The nanobody covered a strand of its target, the PCBER-like isoflavone reductase homolog from Coffea, together with the flanking helices and a nearby hydrophobic patch. All structures and changes in binding were computed, and none was checked by experiment.

Target sequence: KAKIRRAVEAEGIPYTYLVSNGFAGYLNYFLNPFGDSSSASPPRDKIVILDDGNPKVVFSKQEDIAAYTIKAADDPRTLNKIVYLRPPANTLSYNEIVSLWERKIGQTLEKIYLPEKEVLEKIQEASMPLKFILSLGYTVLVKGEMANFEIEASLGMEATDVYPDVKCTALDEYLNQFVSE

Starting binder sequence: QVQLVESGGGVVQPGRSLRLSCAASGSIDDVDAMGWYRQAPGKQRELVASINIRTGGTNYADSVKGRFTISRDNSKNTMYLQMNSLKPEDTAVYYCYALGVLRFPFGPQVIMIYWGQGTQVTVSS

The predicted pose of the binder on its target:
């Protein structure tokens, strides 16, 4: 396994990779997977929480991802490196995201917890596209697997450490746009 | 993965023209955009021109607008930079690049940038 990775990495093709988790614009799909998802705004009365809501997830605003990409492309330090964008202010559990939203709107949402077993049953019963949306939610929000993406550590660097002067919009700030809706 | 080979650089007098070529091979279906950066001695790389592979849309740095034209030959997977009215300030190593985006629905995005080795352009009398 390690020898195969070394052989691939040693091919000598110059690269720069930037890896980001999720777009903040997809947050509504995770907060309201069973509702009418045509609205960009988070729900104001009730929300479904998949399993216990404790796994951490990362969301980044698309414009911020673009800004870090430009910086990384201009930077010789990123040659043959993987640049991760996992800002601490945007690394939150589902429960923390819900609590943040509740504080912003001054309201407590009714929380409907859907245990892992019931999530898997709903996935099995659903047809496309709902089946795909629920499966993605399961992977991210129940298993936490996307937040724990594994890449060779010797090749990795964190974008927010390397580019501290680039504006990184906190999820707190991103949610402000929806408070008056 | 995408390999990029530049050609067409050289030494020319001010006011003359050069045409750079960039041949792409490998996983070229993964490429969304291509373009050129340049790096003059002691300076950072700067974007010169880019082209969207699907739409043909182009973008240029202000310093080269009206003088440089980026184009693409779909049949050869080759991108060109036509450089007219060259100035001493255009002297640099020109690097071809290719950019692809791998998007997982509702999840991670990987921006993949591949670089060529560079070709020297020198504008002097």
């Amino acid at each position: 396994k390690a020898k195969i990775r070394r052989a691939v990495e040693a091919e000598g093709i110059p690269y720069t990779y930037l890896v980001s988790n999720g777009f903040a614009g997809y947050l509504n799909y995770f907060l309201n997977p069973f509702g009418d998802s045509s609205s960009a705004s988070p729900p104001r009365d009730k929300i479904v929480i998949l399993d216990d809501g404790n796994p951490k997830v990362v969301f980044s605003k698309q414009e911020d991802i673009a800004a870090y990409t430009i910086k990384a492309a201009d930077d010789p330090r990123t040659l043959n490196k993987i640049v991760y964008l996992r800002p601490p202010a945007n690394t939150l559990s589902y429960n923390e995201i819900v609590s943040l939203w509740e504080r912003k709107i001054g309201q407590t949402l009714e929380k409907i917890y859907l245990p892992e077993k019931e999530v898997l049953e709903k996935i099995q019963e659903a047809s496309m596209p709902l089946k795909f949306i629920l499966s993605l939610g399961y992977t991210v929000l129940v298993k936490g697997e996307m937040a724990n993406f594994e890449i060779e550590a010797s090749l990795g660097m964190e974008a927010t450490d390397v580019y501290p002067d680039v504006k990184c919009t906190a999820l707190d700030e991103y949610l402000n746009q929806f408070v008056s809706e | 993965q995408v390999q990029l080979v530049e050609s067409g650089g050289g030494v020319v007098q001010p006011g003359r023209s050069l045409r750079l070529s960039c041949a792409a091979s490998g996983s070229i279906d993964d490429v969304d955009a291509m373009g050129w950066y340049r790096q003059a001695p002691g300076k950072q790389r700067e974007l010169v021109a880019s082209i969207n592979i699907r739409t043909g849309g182009t973008n240029y740095a202000d310093s080269v607008k009206g003088r440089f034209t980026i184009s693409r030959d779909n049949s050869k997977n080759t991108m060109y930079l036509q450089m007219n009215s060259l100035k001493p300030e255009d002297t640099a190593v020109y690097y071809c690049y290719a950019l692809g985006v791998l998007r997982f629905p509702f999840g991670p995005q990987v921006i993949m940038i591949y670089w060529g080795q560079g070709t020297q352009v020198t504008v002097s009398s």

Residues were numbered sequentially along each chain, not by an antibody scheme. In the starting model, the binder's CDR3 loop ran alongside the target strand, with Gln109, Ile111, Ile113 and framework Trp115 forming backbone hydrogen bonds to target Ser20, Leu18, Thr16 and Pro14, respectively. Each mutant was built from and compared with the working design, meaning the best sequence up to that point.

Once Phe106Asn and Ile111Met were in the sequence, predicted affinity was lower. Binder Phe106 had rested against target Tyr26, Tyr29, Phe30, Ile133 and Leu136, and Ile111 against target Leu18 and Thr69. The mutant could not be placed reliably. A small polar amide probably suited the hydrophobic patch poorly, although neither substitution was tested alone.

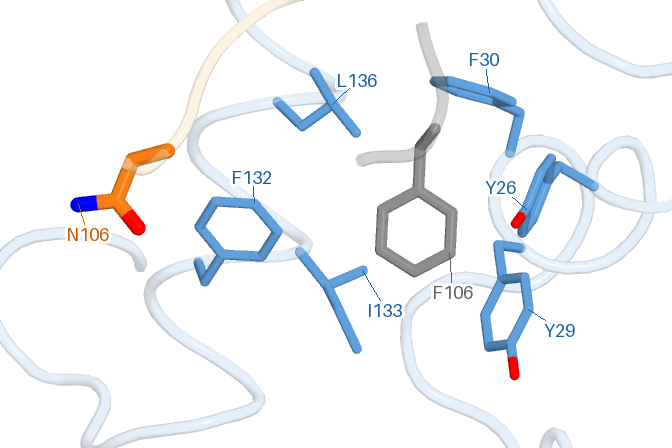
Phe106Asn overlaid on the earlier pose near target Tyr26, Tyr29, Phe30 and Leu136, with the old side chain gray, the new one orange and target residues blue. Throughout, dashed lines are the polar contacts of just the one model drawn; only those that persist from model to model count as bonds in the text.

Gly107Thr with Gln109Leu produced looser modelled binding than the working design. Binder Gly107 had formed a backbone hydrogen bond with target Gly22, while Gln109 had bonded to target Ser20 and lain against Phe23. No dependable binding arrangement emerged, and the effects of the two substitutions could not be separated.

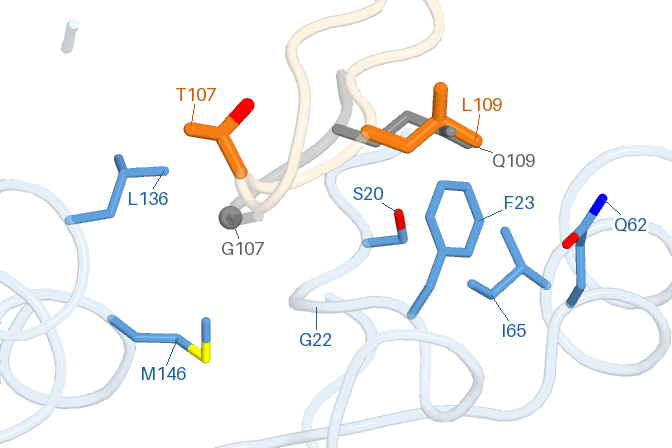
Gly107Thr and Gln109Leu near target Ser20, Gly22 and Phe23.

Adding Pro108Arg was predicted to make binding much tighter, and this mutant became the working design. Proline had leaned on target Met146, whereas arginine lay against target Asn21 and hydrogen-bonded to the backbone of Glu145 and Met146. Its long side chain offered donors for backbone carbonyls, which may explain the gain. Binder Phe106 also acquired a backbone bond to target Phe23 and contact with Val140, while binder Gly107 lost its bond to target Gly22.

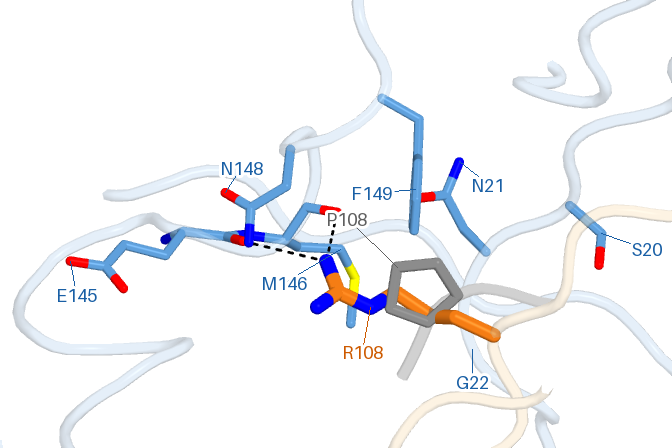
Pro108Arg among target Asn21, Glu145 and Met146.

The Gly107Leu mutant was computed to bind far worse than the working design. Glycine had only grazed target Ser20, Asn21, Phe23 and Tyr26, and the mutant's position on the target was uncertain. Together with the earlier threonine mutant, this suggested that the loop had little room here or needed the backbone flexibility of glycine.

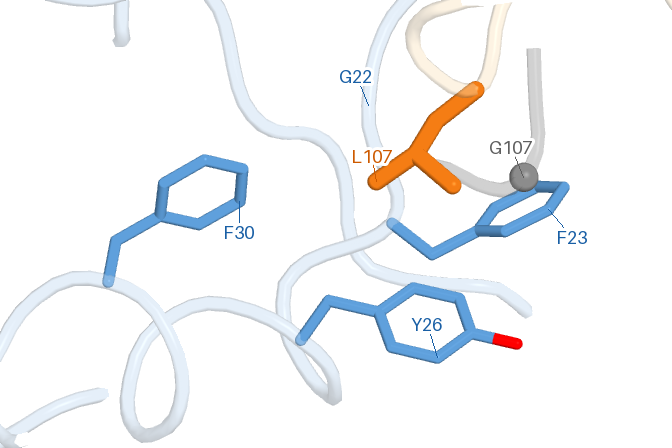
Gly107Leu beside target Gly22, Phe23, Tyr26 and Phe30.

Following Met112Ile, predicted affinity decreased sharply. Binder Met112 had lain against target Tyr17. Isoleucine is also hydrophobic, though branched and less flexible, but without a trustworthy model of the complex the contacts did not explain the loss.

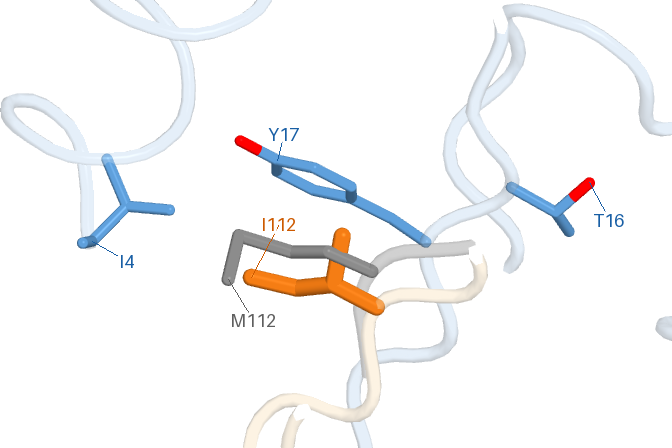
Met112Ile near target Ile4, Thr16 and Tyr17.

With Val110Phe in the sequence, expected affinity was much lower. Binder Val110 had touched target Val19, and the mutant yielded no reliable placement. The aromatic ring may have been too bulky to fit beside the paired strands.

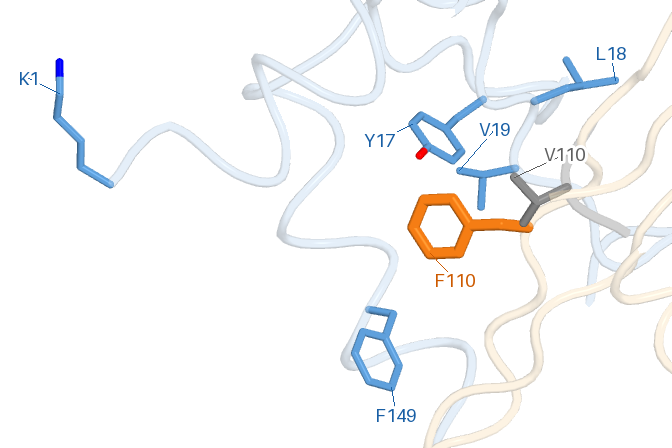
Val110Phe near target Tyr17, Val19 and Phe149.

Val110Ala combined with Ile111Val gave far looser predicted binding than the working design. The original side chains had contacted target Val19 from position 110, and target Leu18 and Thr69 from position 111. Shortening both plausibly removed useful hydrophobic surface, but the model was too uncertain to show new contacts.

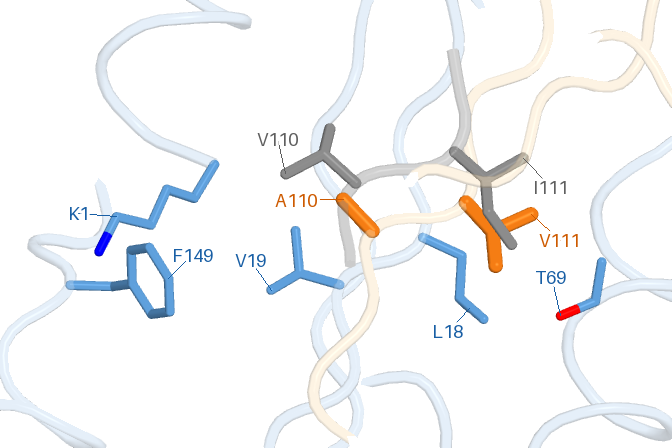
Val110Ala and Ile111Val near target Leu18, Val19 and Thr69.

Adding Val110Glu and Met112Ile together was expected to tighten binding, and both were carried forward. Binder Glu110 kept valine's contact with target Val19, formed a salt bridge with target Arg5, and both touched and hydrogen-bonded to target Tyr17. Binder Ile112 retained the contact with target Tyr17 and also reached Val8 and Tyr15. Because Met112Ile alone had been strongly unfavorable, its effect appeared to depend on position 110, where glutamate's polar contacts may have held the strand in place. Val110Glu was not tested alone.

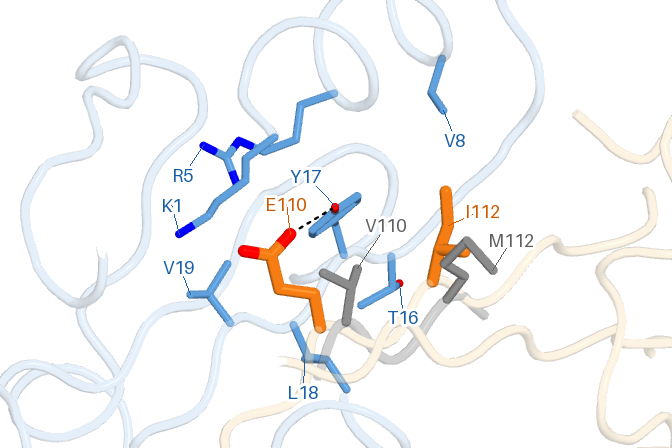
Val110Glu and Met112Ile with target Arg5, Val8, Tyr17 and Val19.

The mutant carrying Gly57Ala and Leu99Lys was judged better in predicted binding and became the working design. Neither binder position, 57 in CDR2 or 99 in CDR3, made persistent contact with the target before or after, and framework Tyr37 lost its interactions with target Asp74. The contacts therefore did not account for the improvement.

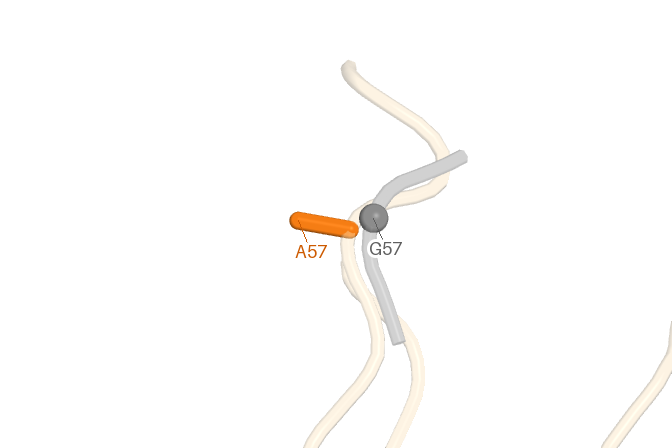
Gly57Ala in the binder, with no target residue close enough to be drawn.

Following Arg108Leu, modelled affinity decreased greatly. In the working design, arginine lay against target Ser20 and Asn21, whereas leucine touched target Asn21, Gly22 and Met146. Binder Phe106 meanwhile lost contact with target Phe59 and Val140. A branched hydrocarbon was probably a poor match for this polar site, and it may have disturbed the seating of the nearby ring.

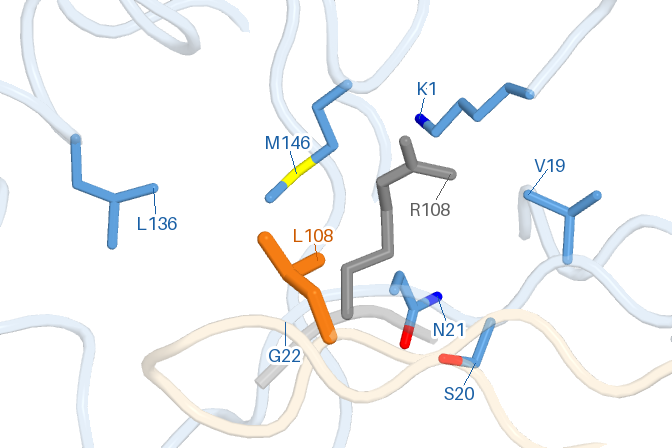
Arg108Leu among target Ser20, Asn21, Gly22 and Met146.

Once Phe104Gly and Glu110Thr were introduced, predicted affinity was far lower. Glycine gave up the contact between binder Phe104 and target Lys1. Threonine still touched target Tyr17 but lacked glutamate's hydrogen bond to it and no longer reached target Val19. Either substitution, or both, could have caused the decline.

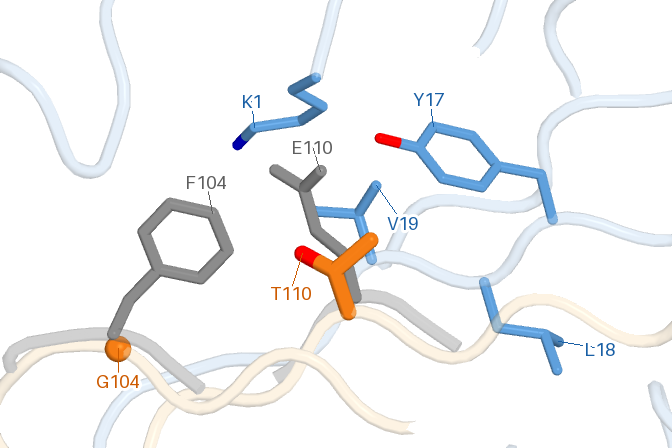
Phe104Gly and Glu110Thr near target Lys1, Tyr17 and Val19.

Tyr114Met produced looser computed binding than the working design. Tyrosine had only brushed target Val8, Ile13, Pro14 and Tyr15, while methionine settled against Val8 and Ile13. Closer local contact thus brought no overall benefit. Binder Arg45 lost its backbone bond to target Asp74, but the cause of the decline remained unclear.

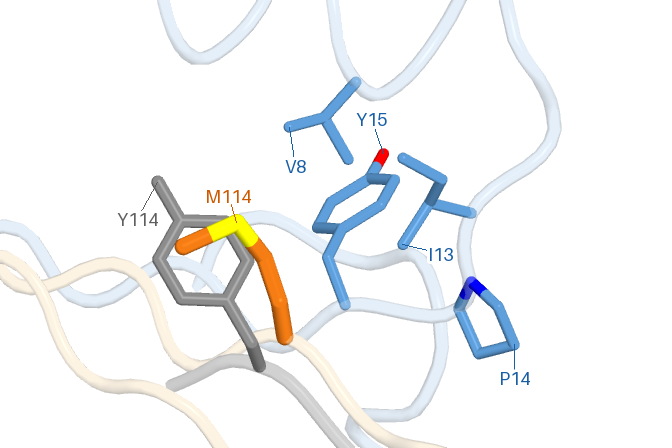
Tyr114Met beside target Val8, Ile13, Pro14 and Tyr15.

Adding Pro105Arg and Ile113Val was predicted to weaken binding greatly. Binder Pro105 had rested on target Leu136 and Val140, where arginine found no lasting contact. Valine preserved the backbone bond to target Thr16, but its side chain met Thr16 instead of Ala73. Binder Phe106 also lost its backbone bond to target Phe23. A charge beside the hydrophobic patch and a shorter side chain at 113 may each have contributed.

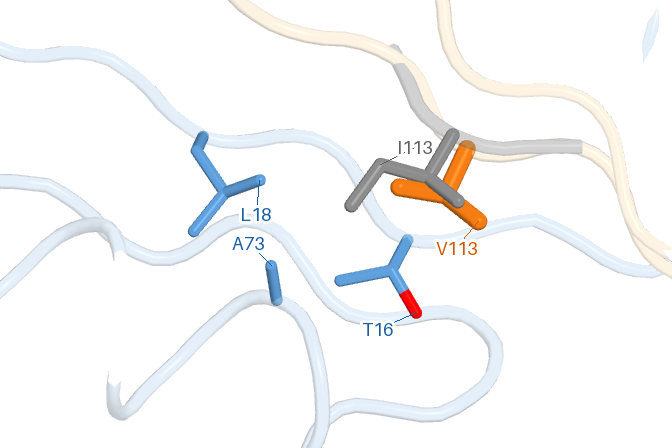
Ile113Val near target Thr16, Leu18 and Ala73.

The Arg108Lys mutant was judged about equivalent in predicted binding, so arginine was retained. Lysine kept the contact with target Asn21, gave up that with Ser20, and hydrogen-bonded to the backbone of target Met146. Set against proline and leucine, this suggested a preference for a long, positively charged side chain.

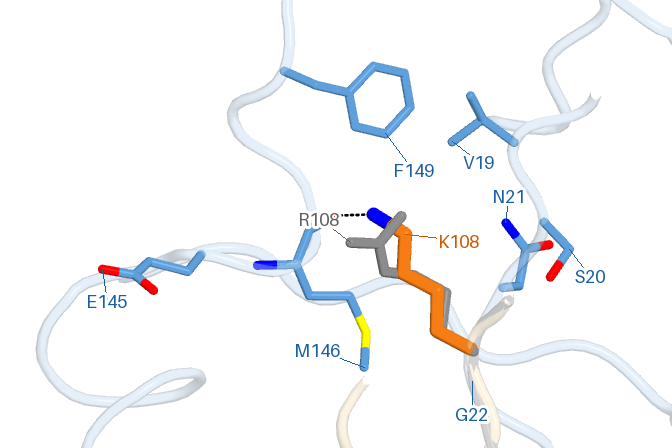
Arg108Lys among target Ser20, Asn21, Glu145 and Met146.

Following Ile113Gln, expected affinity decreased. The backbone bond to target Thr16 persisted, but nonpolar contact with target Ala73 gave way to a hydrogen bond with its backbone, and binder Arg45 lost its bond to target Asp74. The new bond may not have repaid the cost of removing an amide from water.

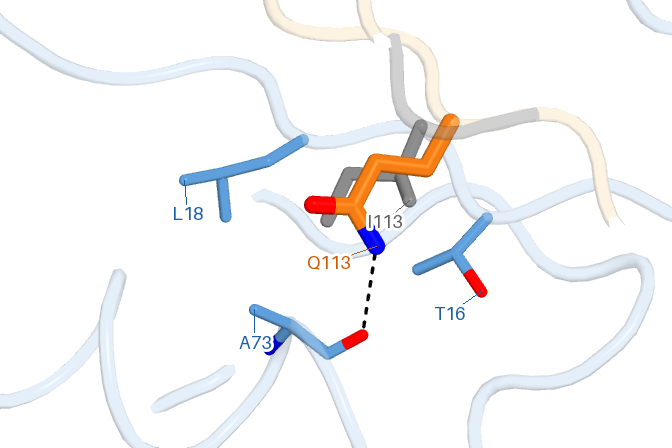
Ile113Gln beside target Thr16, Leu18 and Ala73.

The best design overall carried Gly57Ala, Leu99Lys, Pro108Arg, Val110Glu and Met112Ile. It was predicted to bind far better than the starting nanobody, and its interface was modelled with confidence.

Final binder sequence: QVQLVESGGGVVQPGRSLRLSCAASGSIDDVDAMGWYRQAPGKQRELVASINIRTGATNYADSVKGRFTISRDNSKNTMYLQMNSLKPEDTAVYYCYAKGVLRFPFGRQEIIIYWGQGTQVTVSS

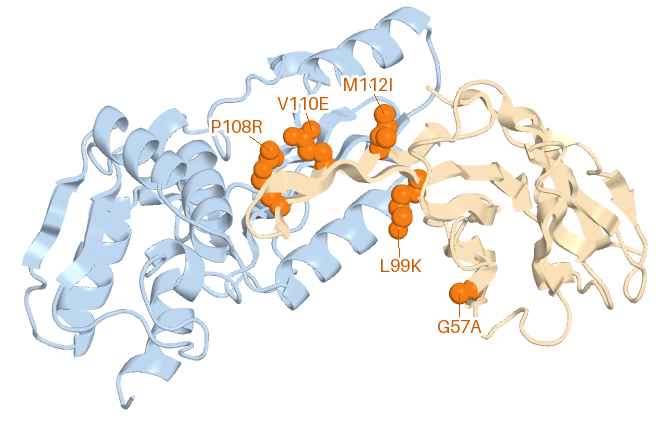
The final complex, with the target pale blue, the binder pale orange and the side chains that differ from the start as orange spheres.

Overall, the predictions favored a binder that paired its backbone with the target strand through positions 109, 111, 113 and 115, and covered the hydrophobic patch around target Tyr26, Phe30, Leu136 and Val140 with Pro105 and an aromatic Phe106. They favored glycine at binder position 107, arginine or lysine at 108, isoleucine at 113 and tyrosine over methionine at 114. Glu110 and Ile112 were favored as a pair around target Tyr17, with the glutamate's hydrogen bond persisting in the final model although its salt bridge did not. Binder Ala57 and Lys99 helped jointly, for reasons that remained unknown.

The predictions argued against leucine at 107 or 108, an aromatic ring at 110, glutamine at 113, and isoleucine at 112 while 110 remained valine. Replacing binder Phe104, Pro105, Phe106, Gln109 or Ile111 also appeared unfavorable, although that evidence came only from double mutants.